The target was large ribosomal subunit protein bL27, a component of the bacterial ribosome, from an unclassified Candidatus Dependentiae organism. The site lay mostly on strands and loops, where hydrophobic side chains were interspersed with charged ones.

Target sequence: MATSKSGGSTSNGRDSIGKRLGCKRFDNQFVNCGEILVRQRGTKVNPGNNVKRGKDDTLFAIKPGFVKYYSGFKGRKFVKILEKLEA

The binder was an antibody Fv, with the starting sequences: VH: QVQLVQSGAEVRKPGASVTVSCKTSGYISEVPVIVWVRQAPGQGLEWMGVILAHYGSTYFAQKFKGRVTLTRDTSTSTVFMELSSLRSDDTAIYYCARNRDPYENPNTTGTLFFWGQGTLVTVSS VL: DIVMTQSPLSLPVTPGEAASISCRSSQSLLRSDGIYKLDWYLQKPGQSPQLLIYLASNRFTGVPHRFSGSGSGTEFTLKISRVEAEDVGVYYCMQSIRLSTFGQGTKVEIK

Computed backbone of the complex, before any changes:
Amino acid sequence: MATSKSGGSTSNGRDSIGKRLGCKRFDNQFVNCGEILVRQRGTKVNPGNNVKRGKDDTLFAIKPGFVKYYSGFKGRKFVKILEKLEA
Amino acid sequence: QVQLVQSGAEVRKPGASVTVSCKTSGYISEVPVIVWVRQAPGQGLEWMGVILAHYGSTYFAQKFKGRVTLTRDTSTSTVFMELSSLRSDDTAIYYCARNRDPYENPNTTGTLFFWGQGTLVTVSS
Amino acid sequence: DIVMTQSPLSLPVTPGEAASISCRSSQSLLRSDGIYKLDWYLQKPGQSPQLLIYLASNRFTGVPHRFSGSGSGTEFTLKISRVEAEDVGVYYCMQSIRLSTFGQGTKVEIK
């Protein structure tokens, strides 16, 4: 859809949507403490700074801040939380 | 039924410290987000800080950094809020509150579904 | 910090009438995936706050259907279609798109 609709959106409150696999937050998006960043089977994305791996390899932010995905050792994908958005 | 039960009322003099406990009944989640909120007499609600009870990580509103400490004891499902260097304007009811399971809905991590009964802290000379 | 501004601050109502409470934010509460990070709480006299509406429009379990939430961007509304005596108290909005902040509250009382 080239233009998203405003006002009255019902995407709020889709409680069951959170169970789907994949990255749940975008690069540079702000997240609060305890938010799920990635739902996955196995460690396709690895935890970096201020990120912890929970049960079923779900990744959580443990500090508020901005999401940054990056490539690390041997080309593995990582996600970290930065305190400030880098310009 | 999820319950948050807080410790009893406290009276302190200026300059002292106080610790308020908040015990959650039942489930200890990997990602229970426990938030502390206070309310001075006749005033609105003020967000103070948060602890991820499983991991122990914390974050605080700027106003409270350096004076508030949040800790937990996972064996008893209890979190503790310590406020130091008390002033008379710290007199307030202190609430703990928590989210629901983020594995069910990650969009509600910041929503305060369950609240403790509140703990009155009175700071007077 | 995101400033949350409620209006009115005091709302005397007659039982059976509709009531409407406004909450405005200094920044958009829309997350990039379409979710509005705005919740409504009620604090009845002598009680702890309780959740009414989460993510702008979802009623929490047990909240009567006379309560509804709507809005988008920076403007949100809580409506009570027919106010009852048990609805008195102070209503707060809270944003969680950033570090959470509350509005200053709207006191609803029977006139």

Every structure and binding effect described here is a model prediction, and experiments might show otherwise. Numbering runs sequentially along each chain. Binder residues are marked heavy or light, and unmarked residues belong to the target.

At the start, the heavy loops lay against Cys33 to Ile36 and parts of the stretch from Lys52 to Pro64, while the light loops reached Arg25 to Asn32 and also Pro64. Each round altered the parent, meaning the best design up to that point, and was judged against it.

The first round put tryptophan in place of heavy Tyr55, in CDR-H2, and predicted affinity increased. Tyrosine had rested on Lys52 and Ile62. Tryptophan kept both and also reached Phe60, although light Ser32 lost touch with Phe26. The broader ring probably covered more of the nonpolar surface formed by Phe60, Ile62 and the hydrocarbon stem of the lysine. This design became the parent.

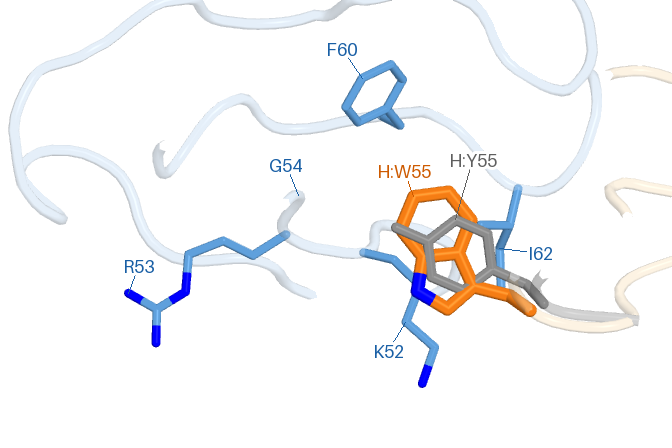
Tryptophan (orange) in place of heavy Tyr55 (gray), with target residues, including Lys52, Phe60 and Ile62, in blue. Each close-up shows one of several predicted models, with close polar atoms joined by dashes; the description keeps to bonds found in a majority of the models.

Serine in place of heavy Val31, in CDR-H1, brought a large decrease in predicted affinity. Valine had packed against Phe60, whereas serine only grazed it, and the binder shifted on the target. A small polar side chain is likely a poor partner for that aromatic ring. Valine stayed.

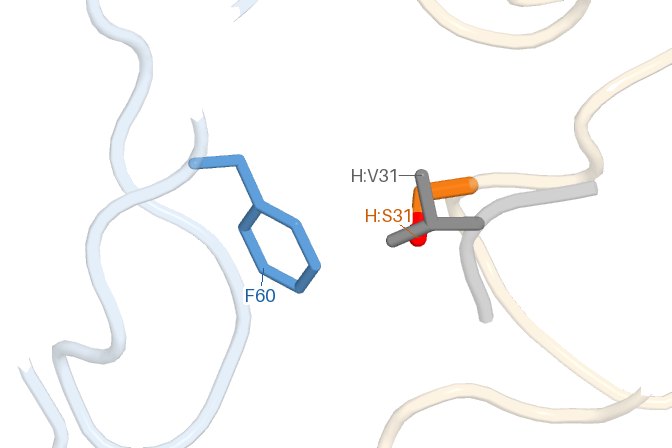
Serine in place of heavy Val31, with target Phe60.

Next came phenylalanine in place of both heavy Tyr59 and light Leu99, and predicted affinity increased. Heavy Phe59 lay on Pro64 just as tyrosine had. In CDR-L3, leucine had only brushed Asn32, but light Phe99 formed a backbone hydrogen bond to it and packed against Phe30 and Pro64. As the pose adjusted, light Arg98 gave up its own backbone bond to Asn32, and heavy Pro102 left Ile36. Aromatic rings stack well on proline and on each other, which may explain the gain, but the round could not apportion credit. Both substitutions were carried forward.

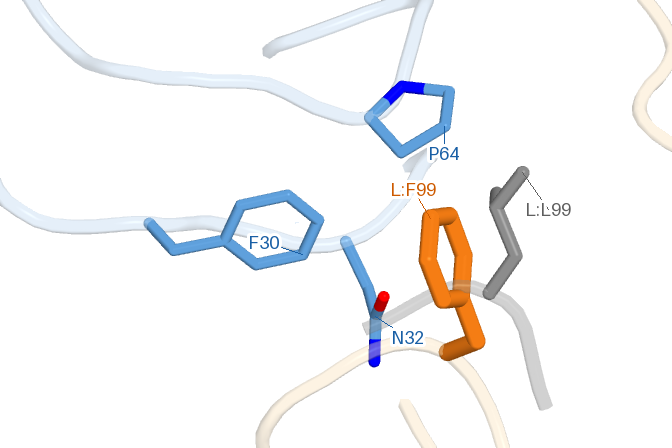
Phenylalanine in place of light Leu99, with target Phe30, Asn32 and Pro64.

With phenylalanine in place of light Arg98, predicted affinity increased. Old and new side chains both lay against Phe30, though the pose moved. Since the partner was unchanged, the benefit may have come from a better fit between two rings, or from removing a positive charge near a basic target. The new parent had phenylalanine at light positions 98 and 99.

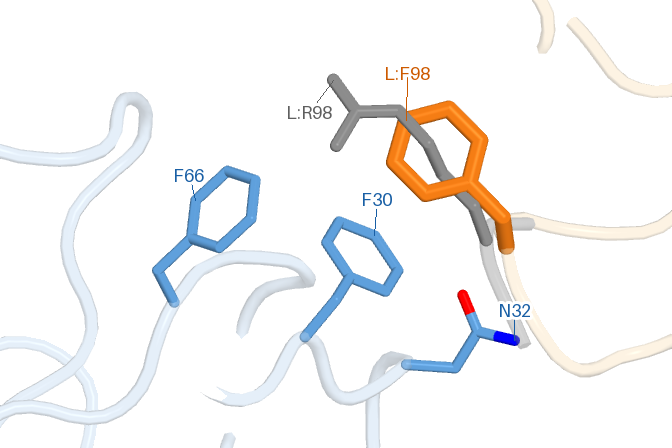
Phenylalanine in place of light Arg98, with target Phe30, Asn32 and Phe66.

Round five tried serine in place of heavy Leu52, in CDR-H2. Predicted affinity decreased sharply. Leucine had spanned Cys33, Gly34 and Ile62, and serine made no lasting contact. The binder shifted, heavy Trp55 came off Phe60, and the backbone hydrogen bonds from heavy Thr58 to Lys63 and heavy Tyr103 to Arg39 disappeared. Leucine, which was retained, seemed to fill a hydrophobic space and thereby steady its neighbors.

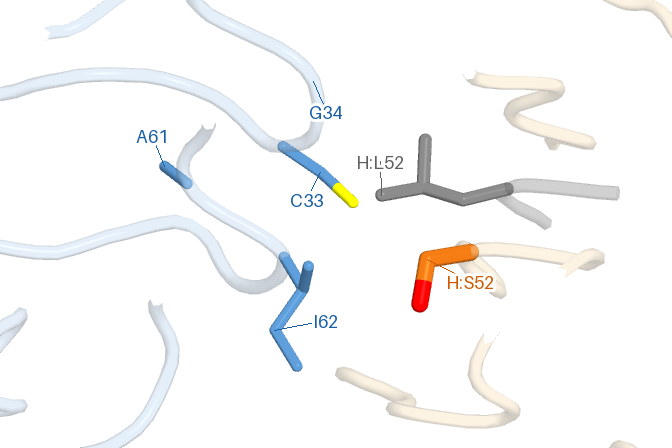
Serine in place of heavy Leu52, with target Cys33, Gly34, Ala61 and Ile62.

Tyrosine in place of light Phe98 left predicted affinity about the same. Either ring packed on Phe30, suggesting that the added hydroxyl was tolerated but had little to contribute. The parent kept phenylalanine.

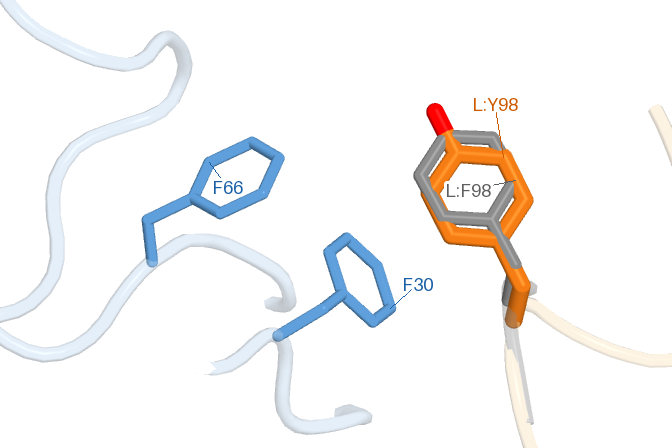
Tyrosine in place of light Phe98, with target Phe30 and Phe66.

The following round combined phenylalanine in place of heavy Leu52 with leucine in place of heavy Tyr103, and predicted affinity decreased greatly. Heavy Phe52 still met Cys33, Gly34 and Ile62. In CDR-H3, leucine preserved the packing on Thr58 and Phe60, but lost tyrosine's packing on Lys55, its hydrogen bond to the Lys55 backbone and the main-chain bond to Arg39.

In the altered pose, heavy Val50 left Cys33, heavy Ser57 and heavy Thr58 lost their hydrogen bonds, and heavy Glu30 approached the like-charged Asp56. Lost polar anchoring at heavy 103 or crowding at heavy 52 could each have contributed. Neither substitution was kept.

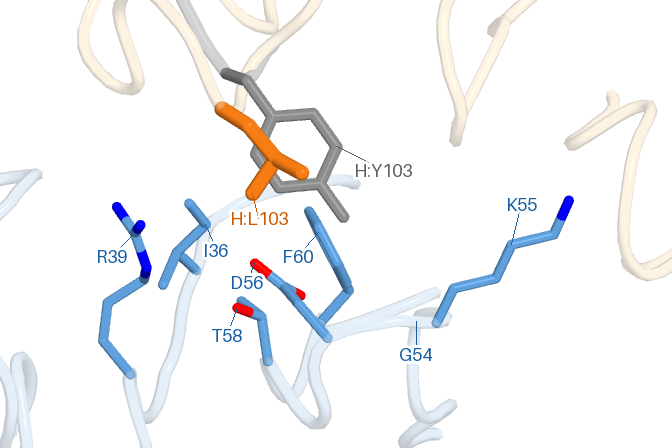
Leucine in place of heavy Tyr103, with target residues including Arg39, Lys55, Thr58 and Phe60.

Predicted affinity hardly changed with isoleucine in place of heavy Val50. Both branched side chains touched Cys33, so there appeared to be room for an extra carbon. The pose shifted and heavy Ser57 lost its hydrogen bond to the Ile62 backbone, with no evident net cost. The parent was unchanged.

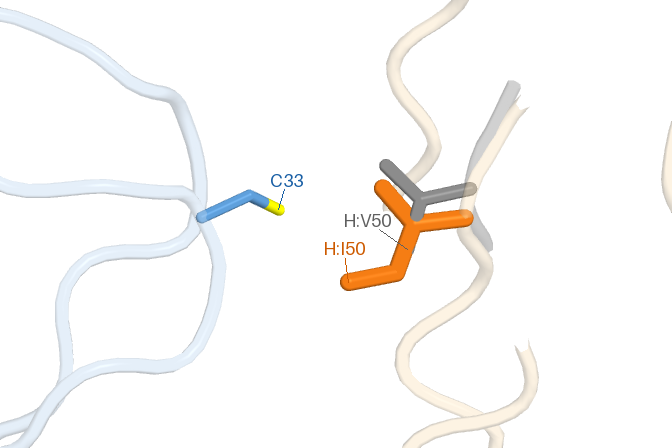
Isoleucine in place of heavy Val50, with target Cys33.

Round nine placed aspartate in place of heavy Glu104, in CDR-H3, with no appreciable change in predicted affinity. Glutamate had skimmed Ile17 and Gly18, and the shorter acid skimmed Asp15. Neither engaged the target firmly, which probably explains why length mattered so little. Glutamate remained.

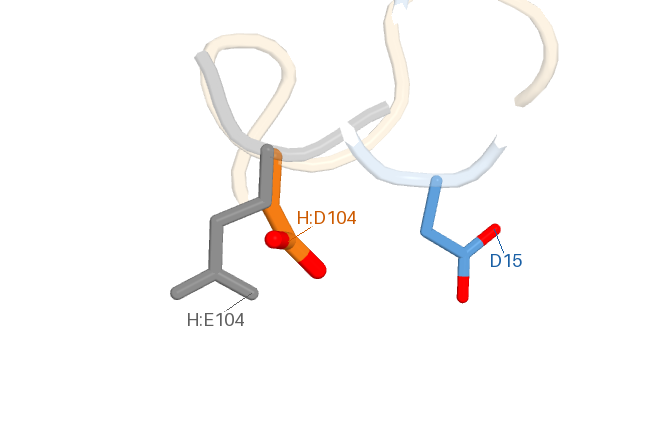
Aspartate in place of heavy Glu104, with target Asp15.

Leucine in place of heavy Val33, together with proline in place of light Ser96, produced a steep decrease in predicted affinity. Heavy position 33 made only glancing contact, with Gly34 before and with Cys33 as well afterward. Light Pro96 retained the backbone hydrogen bond to Asn32.

The larger changes came elsewhere as the binder moved. Light Phe99 left Phe30, heavy Thr58 lost its bond to Lys63, and light Lys37 neared the positive Arg25, while light Arg31 traded packing on Arg25 for a hydrogen bond to the Phe30 backbone. Leucine's bulk or proline's rigidity may have reshaped a loop, but the local contacts did not reveal which. Both were discarded.

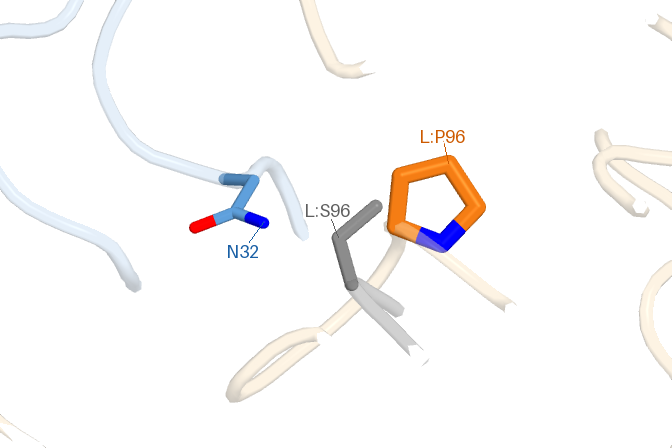
Proline in place of light Ser96, with target Asn32.

When glutamine went in place of heavy Trp55 and tryptophan in place of heavy Thr58, predicted affinity decreased. Glutamine touched Phe60 and Ile62 but not Lys52. Heavy Trp58 found no stable partner, and the backbone bond to Lys63 was gone, as was the bond from heavy Ser57 to Ile62. Heavy Leu52 gained contact with Phe60, while heavy Pro102 and heavy Tyr103 lost it. Either substitution might have loosened CDR-H2, and the parent stood.

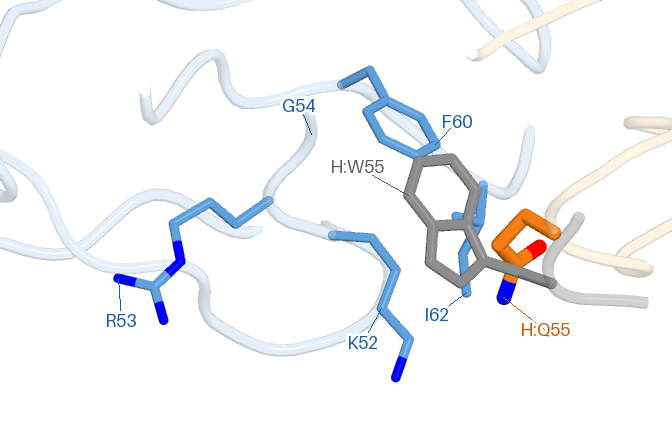
Glutamine in place of heavy Trp55, with target residues including Lys52, Phe60 and Ile62.

Glutamine in place of heavy Glu30 made little difference to predicted affinity. Glutamate had lain along Gly54 and Lys55 and hydrogen bonded to the Lys55 backbone, whereas glutamine held no persistent contact. Those interactions apparently added little, perhaps because water competes well for exposed polar groups. The substitution was not adopted.

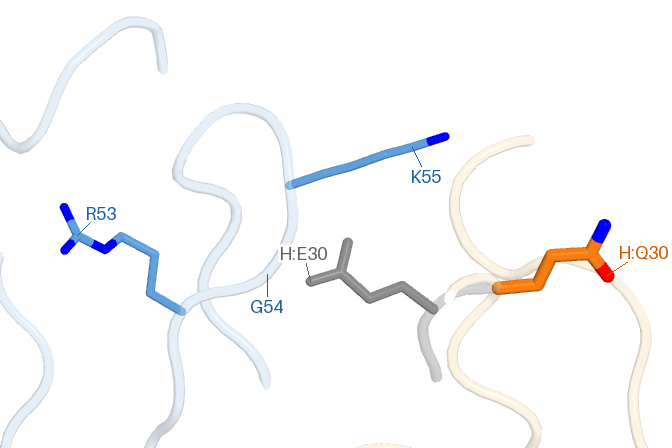
Glutamine in place of heavy Glu30, with target Arg53, Gly54 and Lys55.

With valine in place of light Ile97, predicted affinity stayed roughly level. Both residues only brushed Phe30 and Asn32. The pose changed, giving light Lys37 a salt bridge to Glu35 and taking light Arg31 off Arg25, and these effects may have been small or offsetting. Isoleucine stayed in the parent.

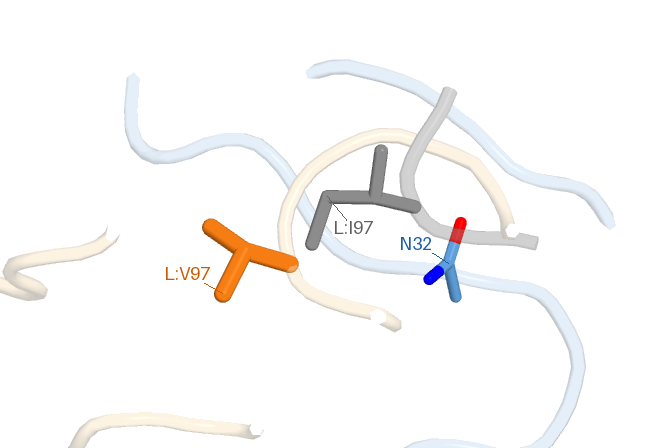
Valine in place of light Ile97, with target Asn32.

Round fourteen paired alanine in place of heavy Val31 with leucine in place of light Phe99. Predicted affinity decreased. Alanine still packed on Phe60, albeit with a smaller side chain. Leucine held Pro64 but lost Phe30, and in the shifted pose the backbone bond to Asn32 passed to light Phe98. Reduced nonpolar coverage at either position could account for the result, and neither change was retained.

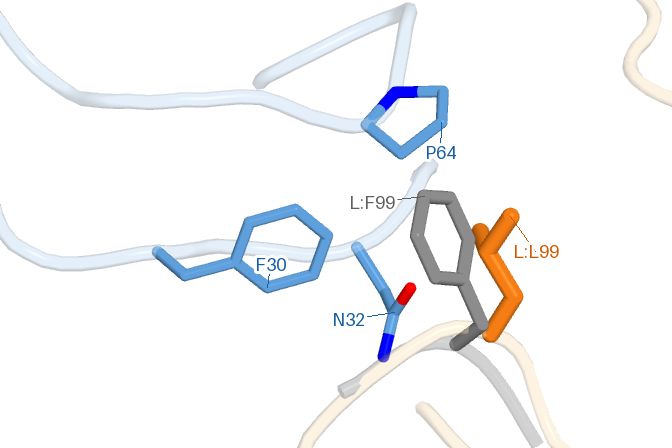
Leucine in place of light Phe99, shown with target Phe30, Asn32 and Pro64.

Phenylalanine in place of heavy Tyr27, again with leucine in place of light Phe99, decreased predicted affinity. Tyrosine's faint contact with Lys55 vanished. Leucine once more touched Pro64 without reaching Phe30, and light Phe98 took over the bond to Asn32. Heavy Ser57 also lost its bond to Ile62, and light Arg31 its packing on Arg25. The pair was set aside. Alongside rounds three and fourteen, it suggested that a ring bridging Phe30 and Pro64 was useful, although light position 99 was never changed alone.

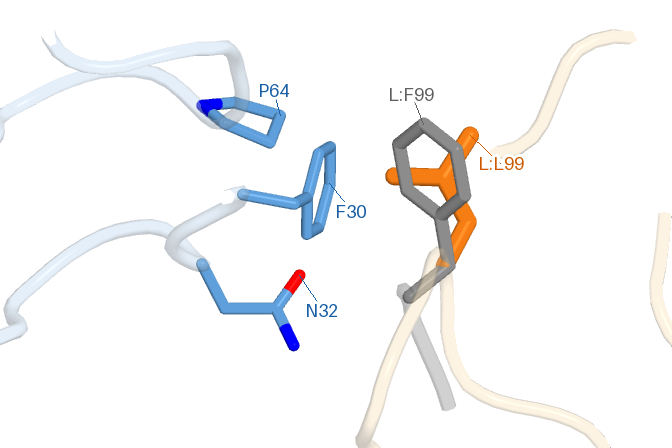
Leucine in place of light Phe99 in the heavy Phe27 variant, with target Phe30, Asn32 and Pro64.

A decrease in predicted affinity followed aspartate in place of heavy Trp55 and histidine in place of light Ser96. Aspartate formed a salt bridge with Lys52 but gave up Phe60 and Ile62, while histidine kept the backbone bond to Asn32. The binder moved, losing the hydrogen bonds of heavy Ser57 and heavy Thr58 and the contact of heavy Pro102 with Phe60. Heavy Phe59 reached Cys33, and light Lys37 paired with Glu35 while nearing Arg25. The new charge pairs apparently did not repay the lost packing and bonds, though histidine may have shared the blame. The parent was kept.

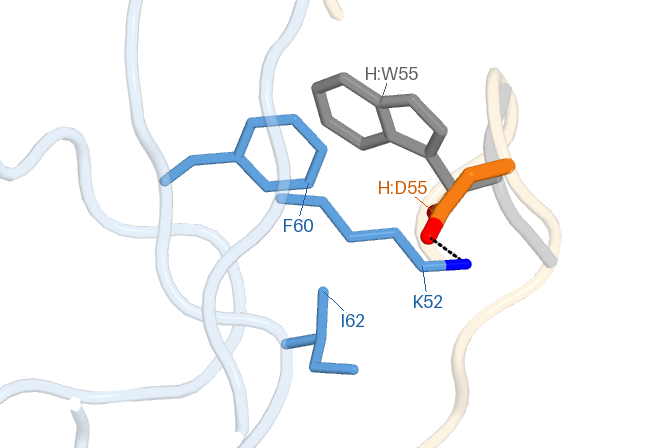
Aspartate in place of heavy Trp55, with the old binder laid onto the new pose, beside target Lys52, Phe60 and Ile62.

Methionine in place of light Phe98 decreased predicted affinity. It packed on Phe30 and additionally reached Pro64, while heavy Ser57 lost its bond to Ile62. These contacts did not readily explain the result, since the same bond had been lost harmlessly in round eight. With phenylalanine and tyrosine roughly tied, and arginine and methionine behind, the likeliest reading was a preference for a flat aromatic ring against Phe30. Phenylalanine remained.

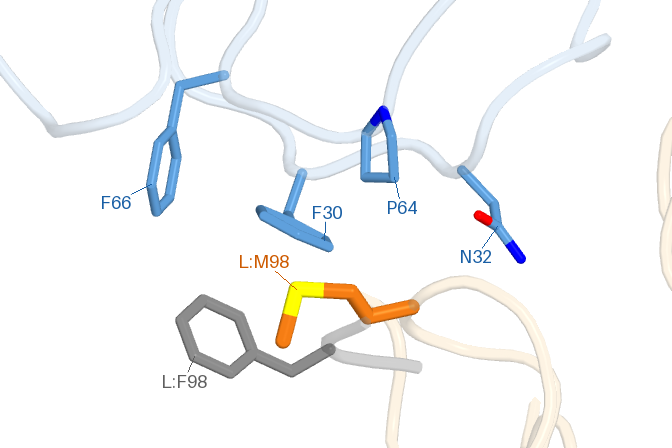
Methionine in place of light Phe98, with target Phe30, Asn32, Pro64 and Phe66.

The best design overall was the parent established in round four, carrying heavy Trp55, heavy Phe59, light Phe98 and light Phe99. Its predicted affinity was greatly increased over the start, and its interface was modelled with confidence.

Final sequences: VH: QVQLVQSGAEVRKPGASVTVSCKTSGYISEVPVIVWVRQAPGQGLEWMGVILAHWGSTFFAQKFKGRVTLTRDTSTSTVFMELSSLRSDDTAIYYCARNRDPYENPNTTGTLFFWGQGTLVTVSS VL: DIVMTQSPLSLPVTPGEAASISCRSSQSLLRSDGIYKLDWYLQKPGQSPQLLIYLASNRFTGVPHRFSGSGSGTEFTLKISRVEAEDVGVYYCMQSIFFSTFGQGTKVEIK

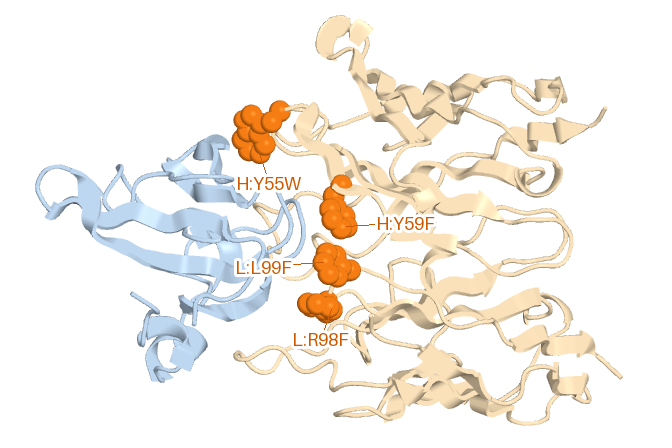
The whole final complex, with the target in pale blue, the binder in pale orange and the side chains that differ from the start as orange spheres.

For this target, the predictions favored hydrophobic coverage of two patches. Around Cys33, Phe60 and Ile62, they favored tryptophan at heavy 55, leucine at heavy 52 and valine at heavy 31. Around Phe30 and Pro64, they favored phenylalanine or tyrosine at light 98 and, less certainly, phenylalanine at light 99 alongside a ring at heavy 59. The best design also kept heavy Tyr103 bonded to Arg39 and Lys55, and backbone bonds to Lys63 and Asn32. Conservative substitutions at heavy 30, 50 and 104 and light 97 were tolerated without predicted gain.

The clearest things to avoid were serine at heavy 31 or 52 and, to a lesser degree, the flexible arginine or methionine at light 98. Polar residues at heavy 55, leucine at heavy 103 and replacements of light Ser96 also accompanied decreases in predicted affinity, but only in paired substitutions, so those warnings were less firm.